# Mutating a nanobody against a bacterial HTH domain

The target is a DNA binding HTH domain-containing protein from bacteria.

Target sequence: MLAEGRSGISSGPLDDIPAMDTVISDHIRRVLGFTKGRVHGKCGAADILRMNPSTLRYRMDKLGLTYGKNYRK

Starting nanobody, numbered sequentially rather than by an antibody scheme: QVQLQESGGGVVGPGGSLRLACAFSGRIDGFIAAAWFRQTPGEERDFVAAISRDSSDASYGDFVEGRFTITRDNAKNTVNLQMNFLKPEDTADYYCAALFREGGGYFEVYWGQGTQVTVSS

Modelled complex:
């Protein structure tokens, strides 16, 4: 769609900026790779990310991330 | 950027001891945390122990039961796992992993190739 003034096409630097949920998901996913899905405990994902474990689990559930015993990566 | 090399595995009798080492080479200024995992054939990796750049903060898997100690030696750029009172159930490949901060706000996970520990009579 290249209609004037109504196009969904953007040519500015903001096109390279990922959505917040994507950034948050990628950040969490990298830490989960290290912990192999472990969330609680020292050096678990919540500790590394400086979050309460229950809060982190809630956010991961909302973002569709797997963790804990279901983690495979 | 960072390579991890495990050493110290081998064969030992029940009740014996081994000391595993995980040596870091390359960039060490971004170090966040290191961990040991173990894997037996047909099973997923089990968490053994982890330590942060503040070495007073260690955690252990339940099966460790106080028998293993993880430490960091900053002078040698190693993370060590002292394993005491070894049982046949501890037989596994032991892997170290490390989490490093990279440029641009990224984290990167590095893994060693593993070192075999065999506890047999």

All structures and binding outcomes here are computed, and none has experimental support.

## CDR3 and the helix carrying target F34

The first mutant pairs L99D with Y106H and is expected to weaken the complex greatly. In the starting binder, L99 rests against the target's F34 and I48, while Y106 lies along target R30. The mutant cannot be placed on the target with confidence, so there are no new contacts to read. Burying a charged aspartate among hydrophobic side chains is a plausible cost, but neither mutation is tested alone. The starting sequence remains the working design.

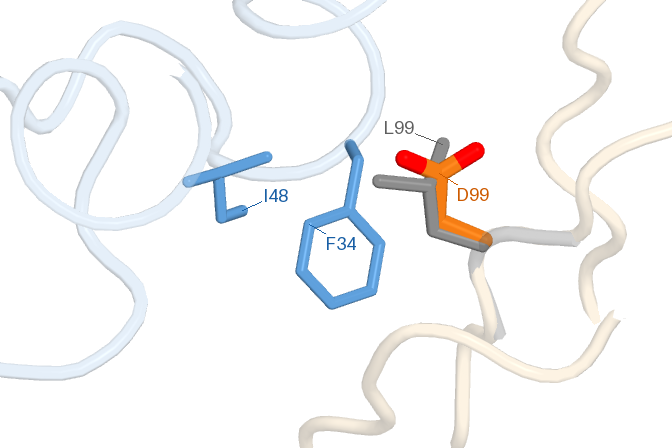
L99D laid onto the earlier design's pose near target F34 and I48, with the old side chain gray, the new one orange and target residues blue. These views use one predicted model apiece and draw its polar contacts as dashes; the description keeps to bonds found in a majority of the models.

Together, F107P and V109T likely make the nanobody a tighter binder. F107 touches target H27 and V31 and makes a backbone hydrogen bond to target R30. P107 gives up that bond and the V31 contact, sitting instead against H27 and R30. T109 keeps valine's contact with target F34, while binder F37 loses touch with target T35. Proline may stiffen the loop in a useful shape, though the credit belongs to the pair. Both mutations enter the working design.

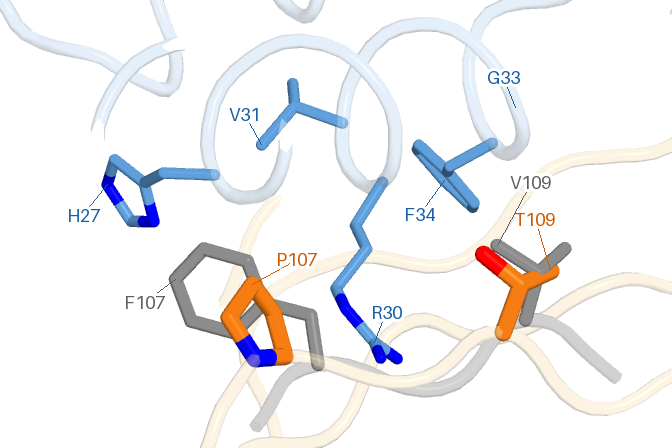
F107P and V109T with target H27, R30, V31, G33 and F34.

With L99M in place, the binder is predicted to underperform the working design. Methionine still meets target F34 but trades target I48 for V31, and binder S55 gains a hydrogen bond to target K42. The longer, more flexible side chain may fit this hydrophobic patch less snugly than a compact, branched one. L99 stays.

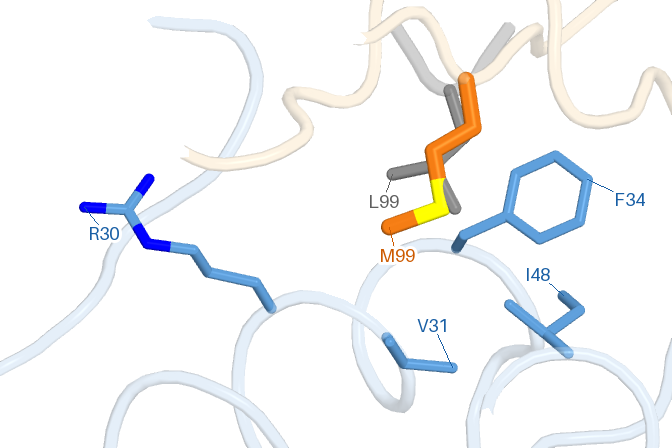
L99M with target R30, V31, F34 and I48.

In terms of predicted binding, E108P is a large step backward. Binder E108 forms a salt bridge with target R30, and the proline mutant has no reliable bound arrangement. Proline removes the negative charge and also constrains the backbone right beside P107, so either effect could be responsible. The glutamate is kept.

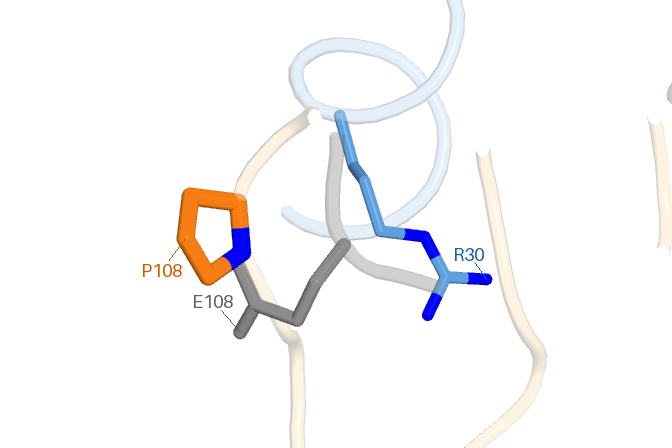
E108P with target R30.

The computed binding call for T109I is a heavy loss. Binder T109 leans on target F34, whereas the isoleucine mutant yields no trustworthy complex. Valine, which is also hydrophobic and branched, sits here in the starting design without that trouble. The likelier problem is therefore size, with one extra carbon crowding a tight space. T109 remains.

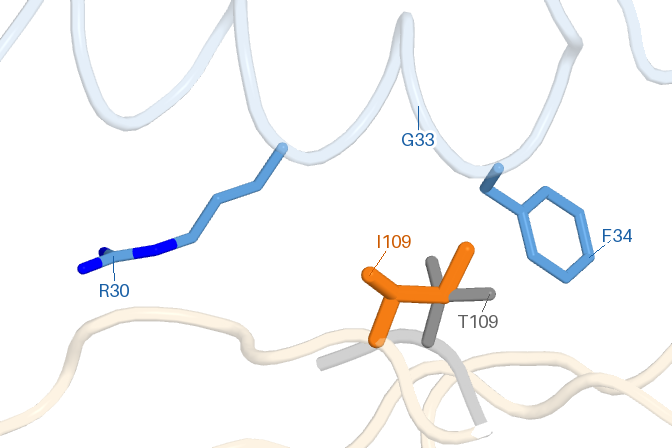
T109I with target R30, G33 and F34.

## CDR2 and CDR1 around target C43 and F34

The combination of S52R and A58G is expected to strengthen the complex. Binder S52 only grazes target C43, but arginine is long enough to lie against both C43 and D47 and form a salt bridge with the aspartate. Binder position 58 just brushes target K42 before and after. The new charge pair is the most visible explanation, although glycine could also help by freeing the backbone. Both mutations are carried forward.

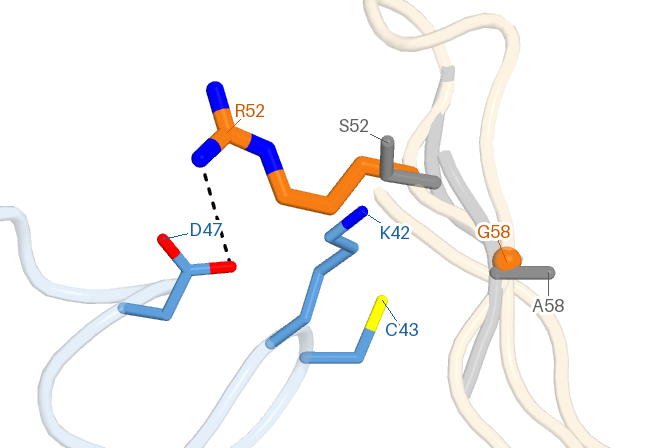
S52R and A58G with target K42, C43 and D47.

A34G likely leaves the binder neither tighter nor looser. Binder position 34 makes only glancing contact with target F34, whether it holds alanine or glycine. Its methyl group seems to contribute little to the interface, and the working design keeps A34.

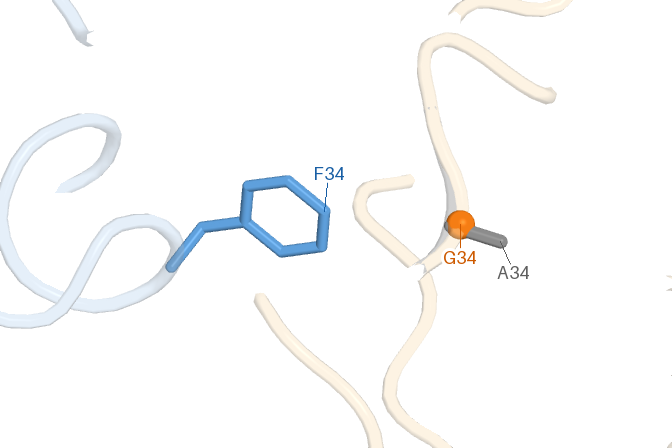
Binder mutation A34G with target F34.

With A33I, the modelled binder falls far short of the working design. Binder A33 sits directly against target F34, and with isoleucine there the binding position becomes uncertain. A larger hydrophobic side chain helps only if there is space to fill, and this alanine probably fills what is available. The mutation is dropped.

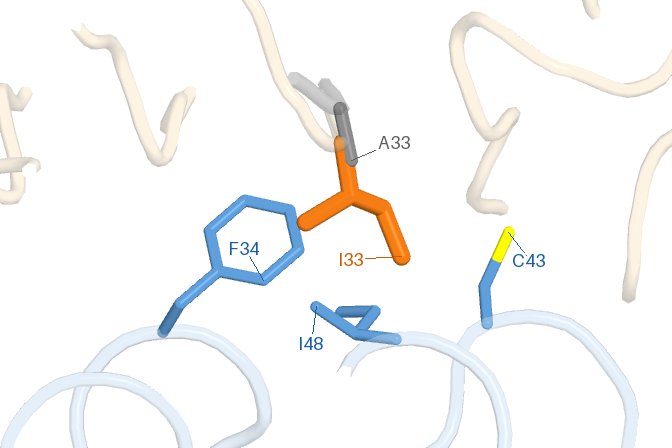
A33I laid onto the earlier design's pose, with target F34, C43 and I48.

## The CDR1 and CDR3 loops

For predicted binding, Y106R is an improvement over the working design. At this stage binder Y106 touches target D26, H27 and R30. Of these, arginine keeps only R30, which puts two positive charges close together, while binder P107 gains contact with target V31. Arginines can stack despite their charge, and the neighboring proline may settle better, but the contacts do not clearly explain the gain. R106 joins the working design.

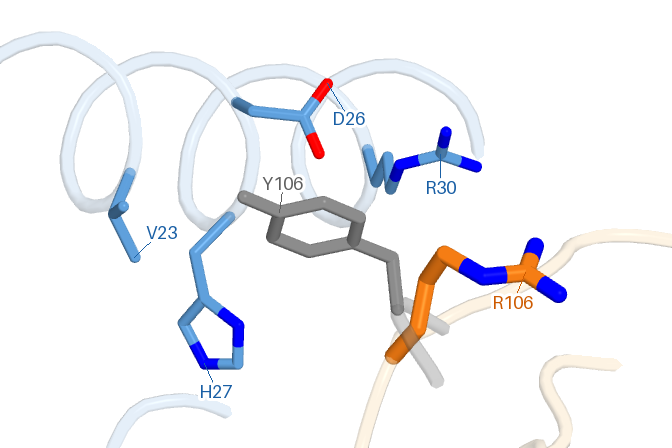
Y106R with target V23, D26, H27 and R30.

The prediction for D29S is no change in binding. Binder position 29, in CDR1, has no persistent contact with the target as either aspartate or serine. Removing a charge this far from the interface appears to matter little, and D29 is retained.

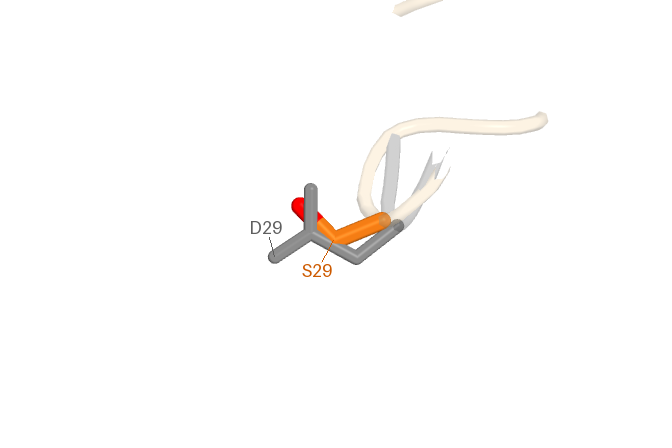
Binder mutation D29S, with no target residue close enough to be drawn.

L99I is expected to leave the complex about as strong as before. Like methionine, isoleucine keeps target F34 and exchanges target I48 for V31, yet it carries no evident penalty. Losing I48 therefore cannot by itself explain the methionine result. A branched hydrophobic side chain of leucine's size seems to be what suits the site. With nothing gained, L99 stays.

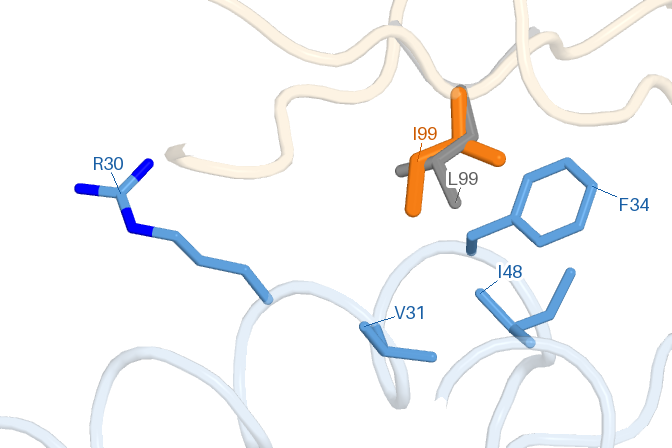
L99I with target R30, V31, F34 and I48.

E108D together with T109S likely makes the binder no tighter and no looser. D108 preserves the salt bridge with target R30, and S109 still touches target F34. Set beside E108P and T109I, this suggests that both side chains can shrink as long as position 108 stays acidic and position 109 stays small. The working design keeps E108 and T109.

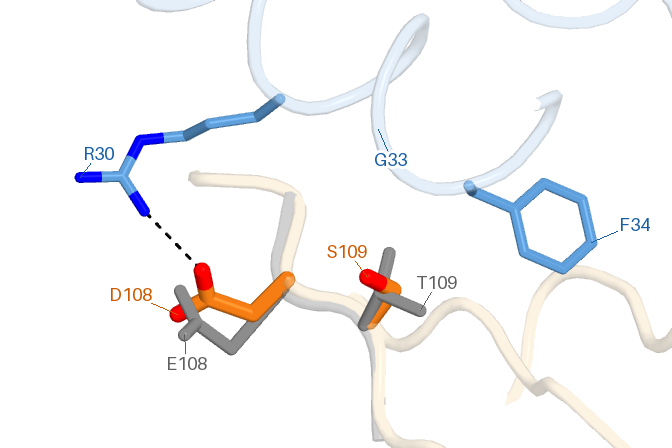
E108D and T109S with target R30, G33 and F34.

Carrying A98W, the nanobody is predicted to bind less well than the working design. Tryptophan hardly reaches target F34, just like the alanine it replaces, and binder P107 gains a backbone hydrogen bond to target R30. These contacts do not account for the loss. One possibility is that the large ring disturbs the nanobody's own structure at the base of CDR3. A98 is kept.

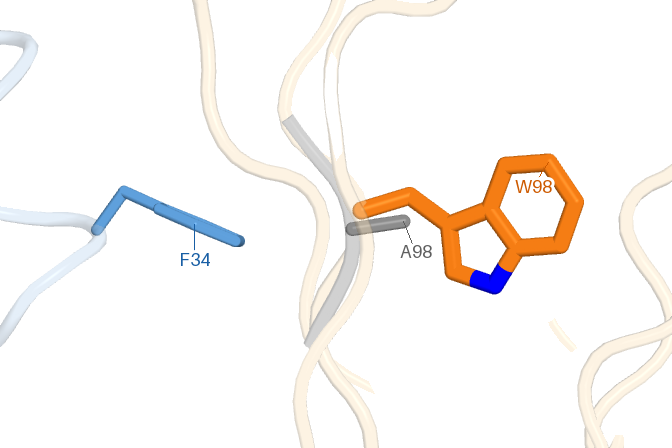
A98W with target F34.

In modelled binding, L99V with P107Y is a major step backward. V99 holds on to target F34 but no longer reaches I48. Y107 takes up contact with I48 and keeps target H27 and V31, but loses proline's contact with target R30. The shorter valine may underfill its site, and the tyrosine may reshape the loop, but the two effects cannot be separated. Neither mutation is adopted.

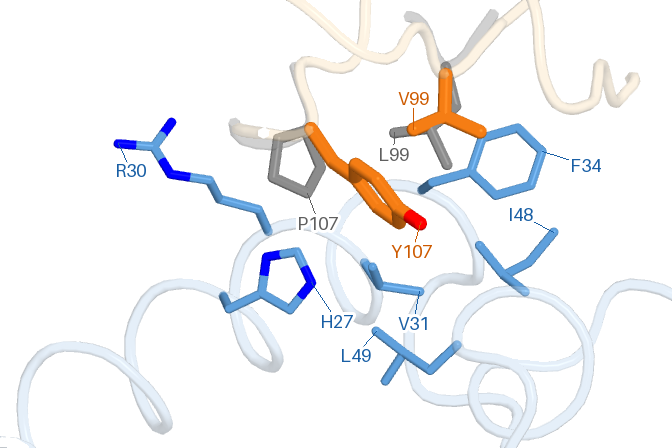
L99V and P107Y with target H27, R30, V31, F34, I48 and L49.

The computed verdict on L99F is a loss. Phenylalanine touches target R30, V31 and F34 and gives up I48, while binder P107 loses its contacts with target H27, R30 and V31. Binder R106 gains a salt bridge with target D26 and binder D57 meets target K42, evidently without making up the difference. The ring probably takes too much room and pushes the neighboring stretch of CDR3 off the helix. Leucine stays.

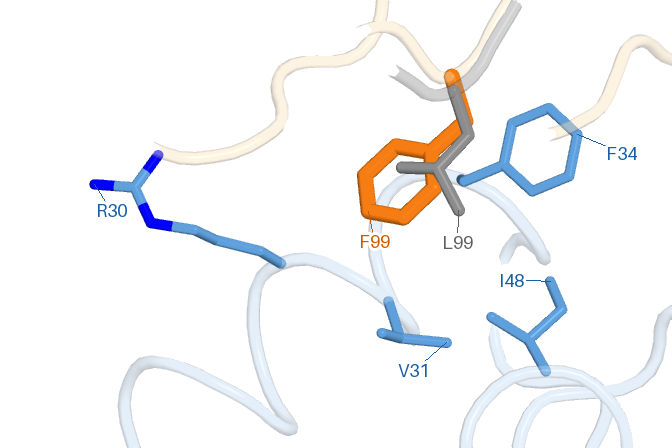
L99F with target R30, V31, F34 and I48.

## CDR2, CDR3 and the surroundings of target F34

R52T combined with P107G is expected to weaken the complex sharply. In the working design, binder R52 touches target C43 and holds target D47 through a salt bridge and a hydrogen bond to its backbone, despite lying near the like-charged target R50. Threonine retains only C43, which binder S59 now touches too. G107 replaces proline's contacts with target H27, R30 and V31 with a backbone hydrogen bond to R30. Two separate patches lose contacts at once, so the blame cannot be divided. R52 and P107 both remain.

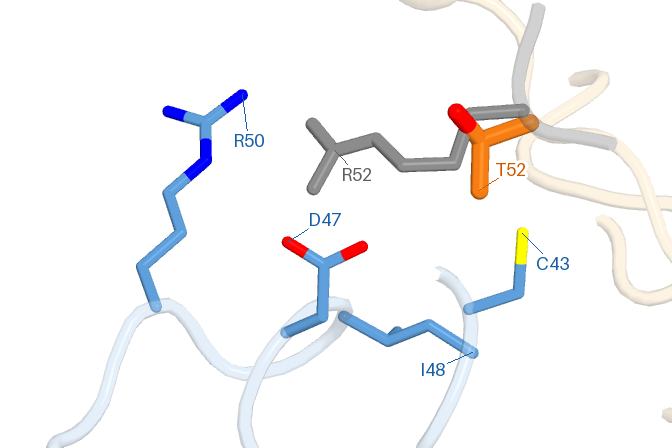
R52T with target C43, D47, I48 and R50.

A97G likely makes the nanobody a tighter binder than the working design. Binder A97 presses against target F34, whereas glycine scarcely meets it. The new contacts appear in the binder's framework: W111 now reaches target F34, and R45 lies against target K36 and hydrogen-bonds to the backbone of target K73. Removing a methyl group may let the target settle closer to the framework, which shows why the contacts beyond a mutated residue are worth reading. G97 enters the working design.

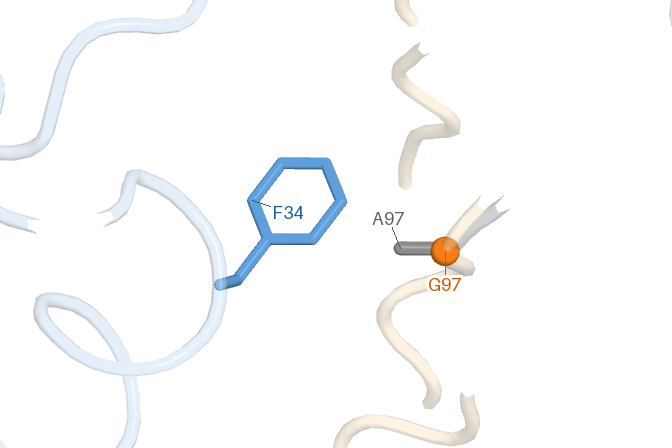
A97G with target F34.

With A33I introduced into this updated background, the binder is again predicted to trail the working design by a wide margin. A33 still contacts target F34, and the isoleucine mutant again lacks a dependable bound structure. Any room opened at position 97 apparently does not relieve crowding at position 33, so the alanine stays.

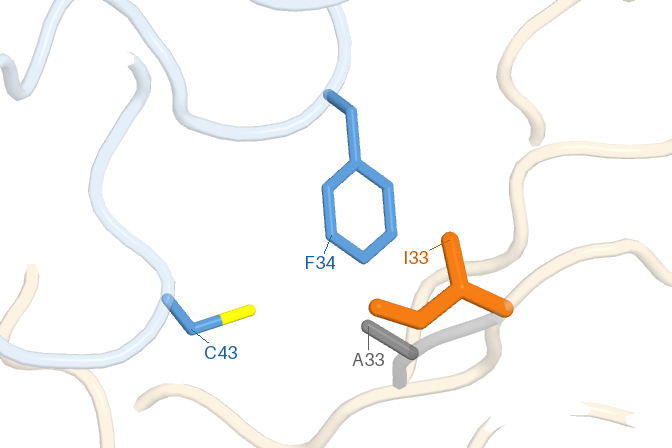
A33I with target F34 and C43.

## What the target wants from a binder

The best design overall carries S52R, A58G, A97G, Y106R, F107P and V109T. It is predicted to bind far better than the starting nanobody, and its interface is modelled with confidence.

Final sequence: QVQLQESGGGVVGPGGSLRLACAFSGRIDGFIAAAWFRQTPGEERDFVAAIRRDSSDGSYGDFVEGRFTITRDNAKNTVNLQMNFLKPEDTADYYCGALFREGGGRPETYWGQGTQVTVSS

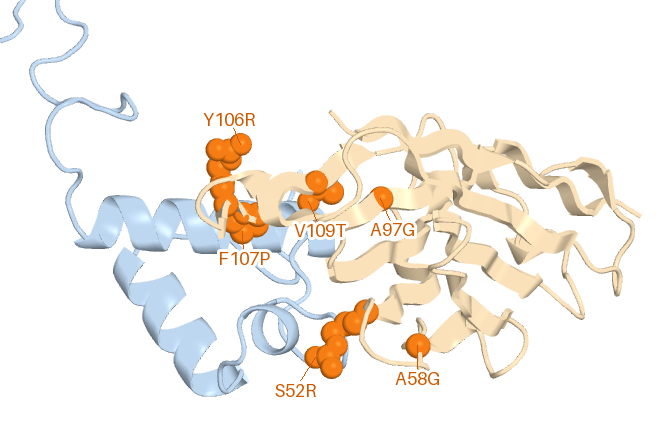
The whole final complex, with the target pale blue, the binder pale orange and the side chains that differ from the start as orange spheres.

The predictions favor a close but uncrowded fit around target F34, which is surrounded by binder A33, A35, L99, T109 and W111. They favor alanine over isoleucine at 33, glycine over alanine at 97, threonine or serine at 109, and leucine or isoleucine at 99.

Along the same target helix, they favor an acidic side chain at binder 108 to pair with target R30, and arginine over tyrosine at 106 despite the like charge. Proline at 107 covers target H27, R30 and V31. In CDR2, they favor arginine at 52 reaching target D47. The support for P107 and R52 comes only from paired mutations. The rest of the modelled interface includes binder A50 at target C43, S55 and S59 at target K42, and the framework's F37, R45 and F47 around target K36 and R38.

The predictions chiefly warn against added bulk near target F34: isoleucine at binder 33 or 109, tryptophan at 98 and phenylalanine at 99. They also disfavor methionine at 99 and proline in place of the acid at 108.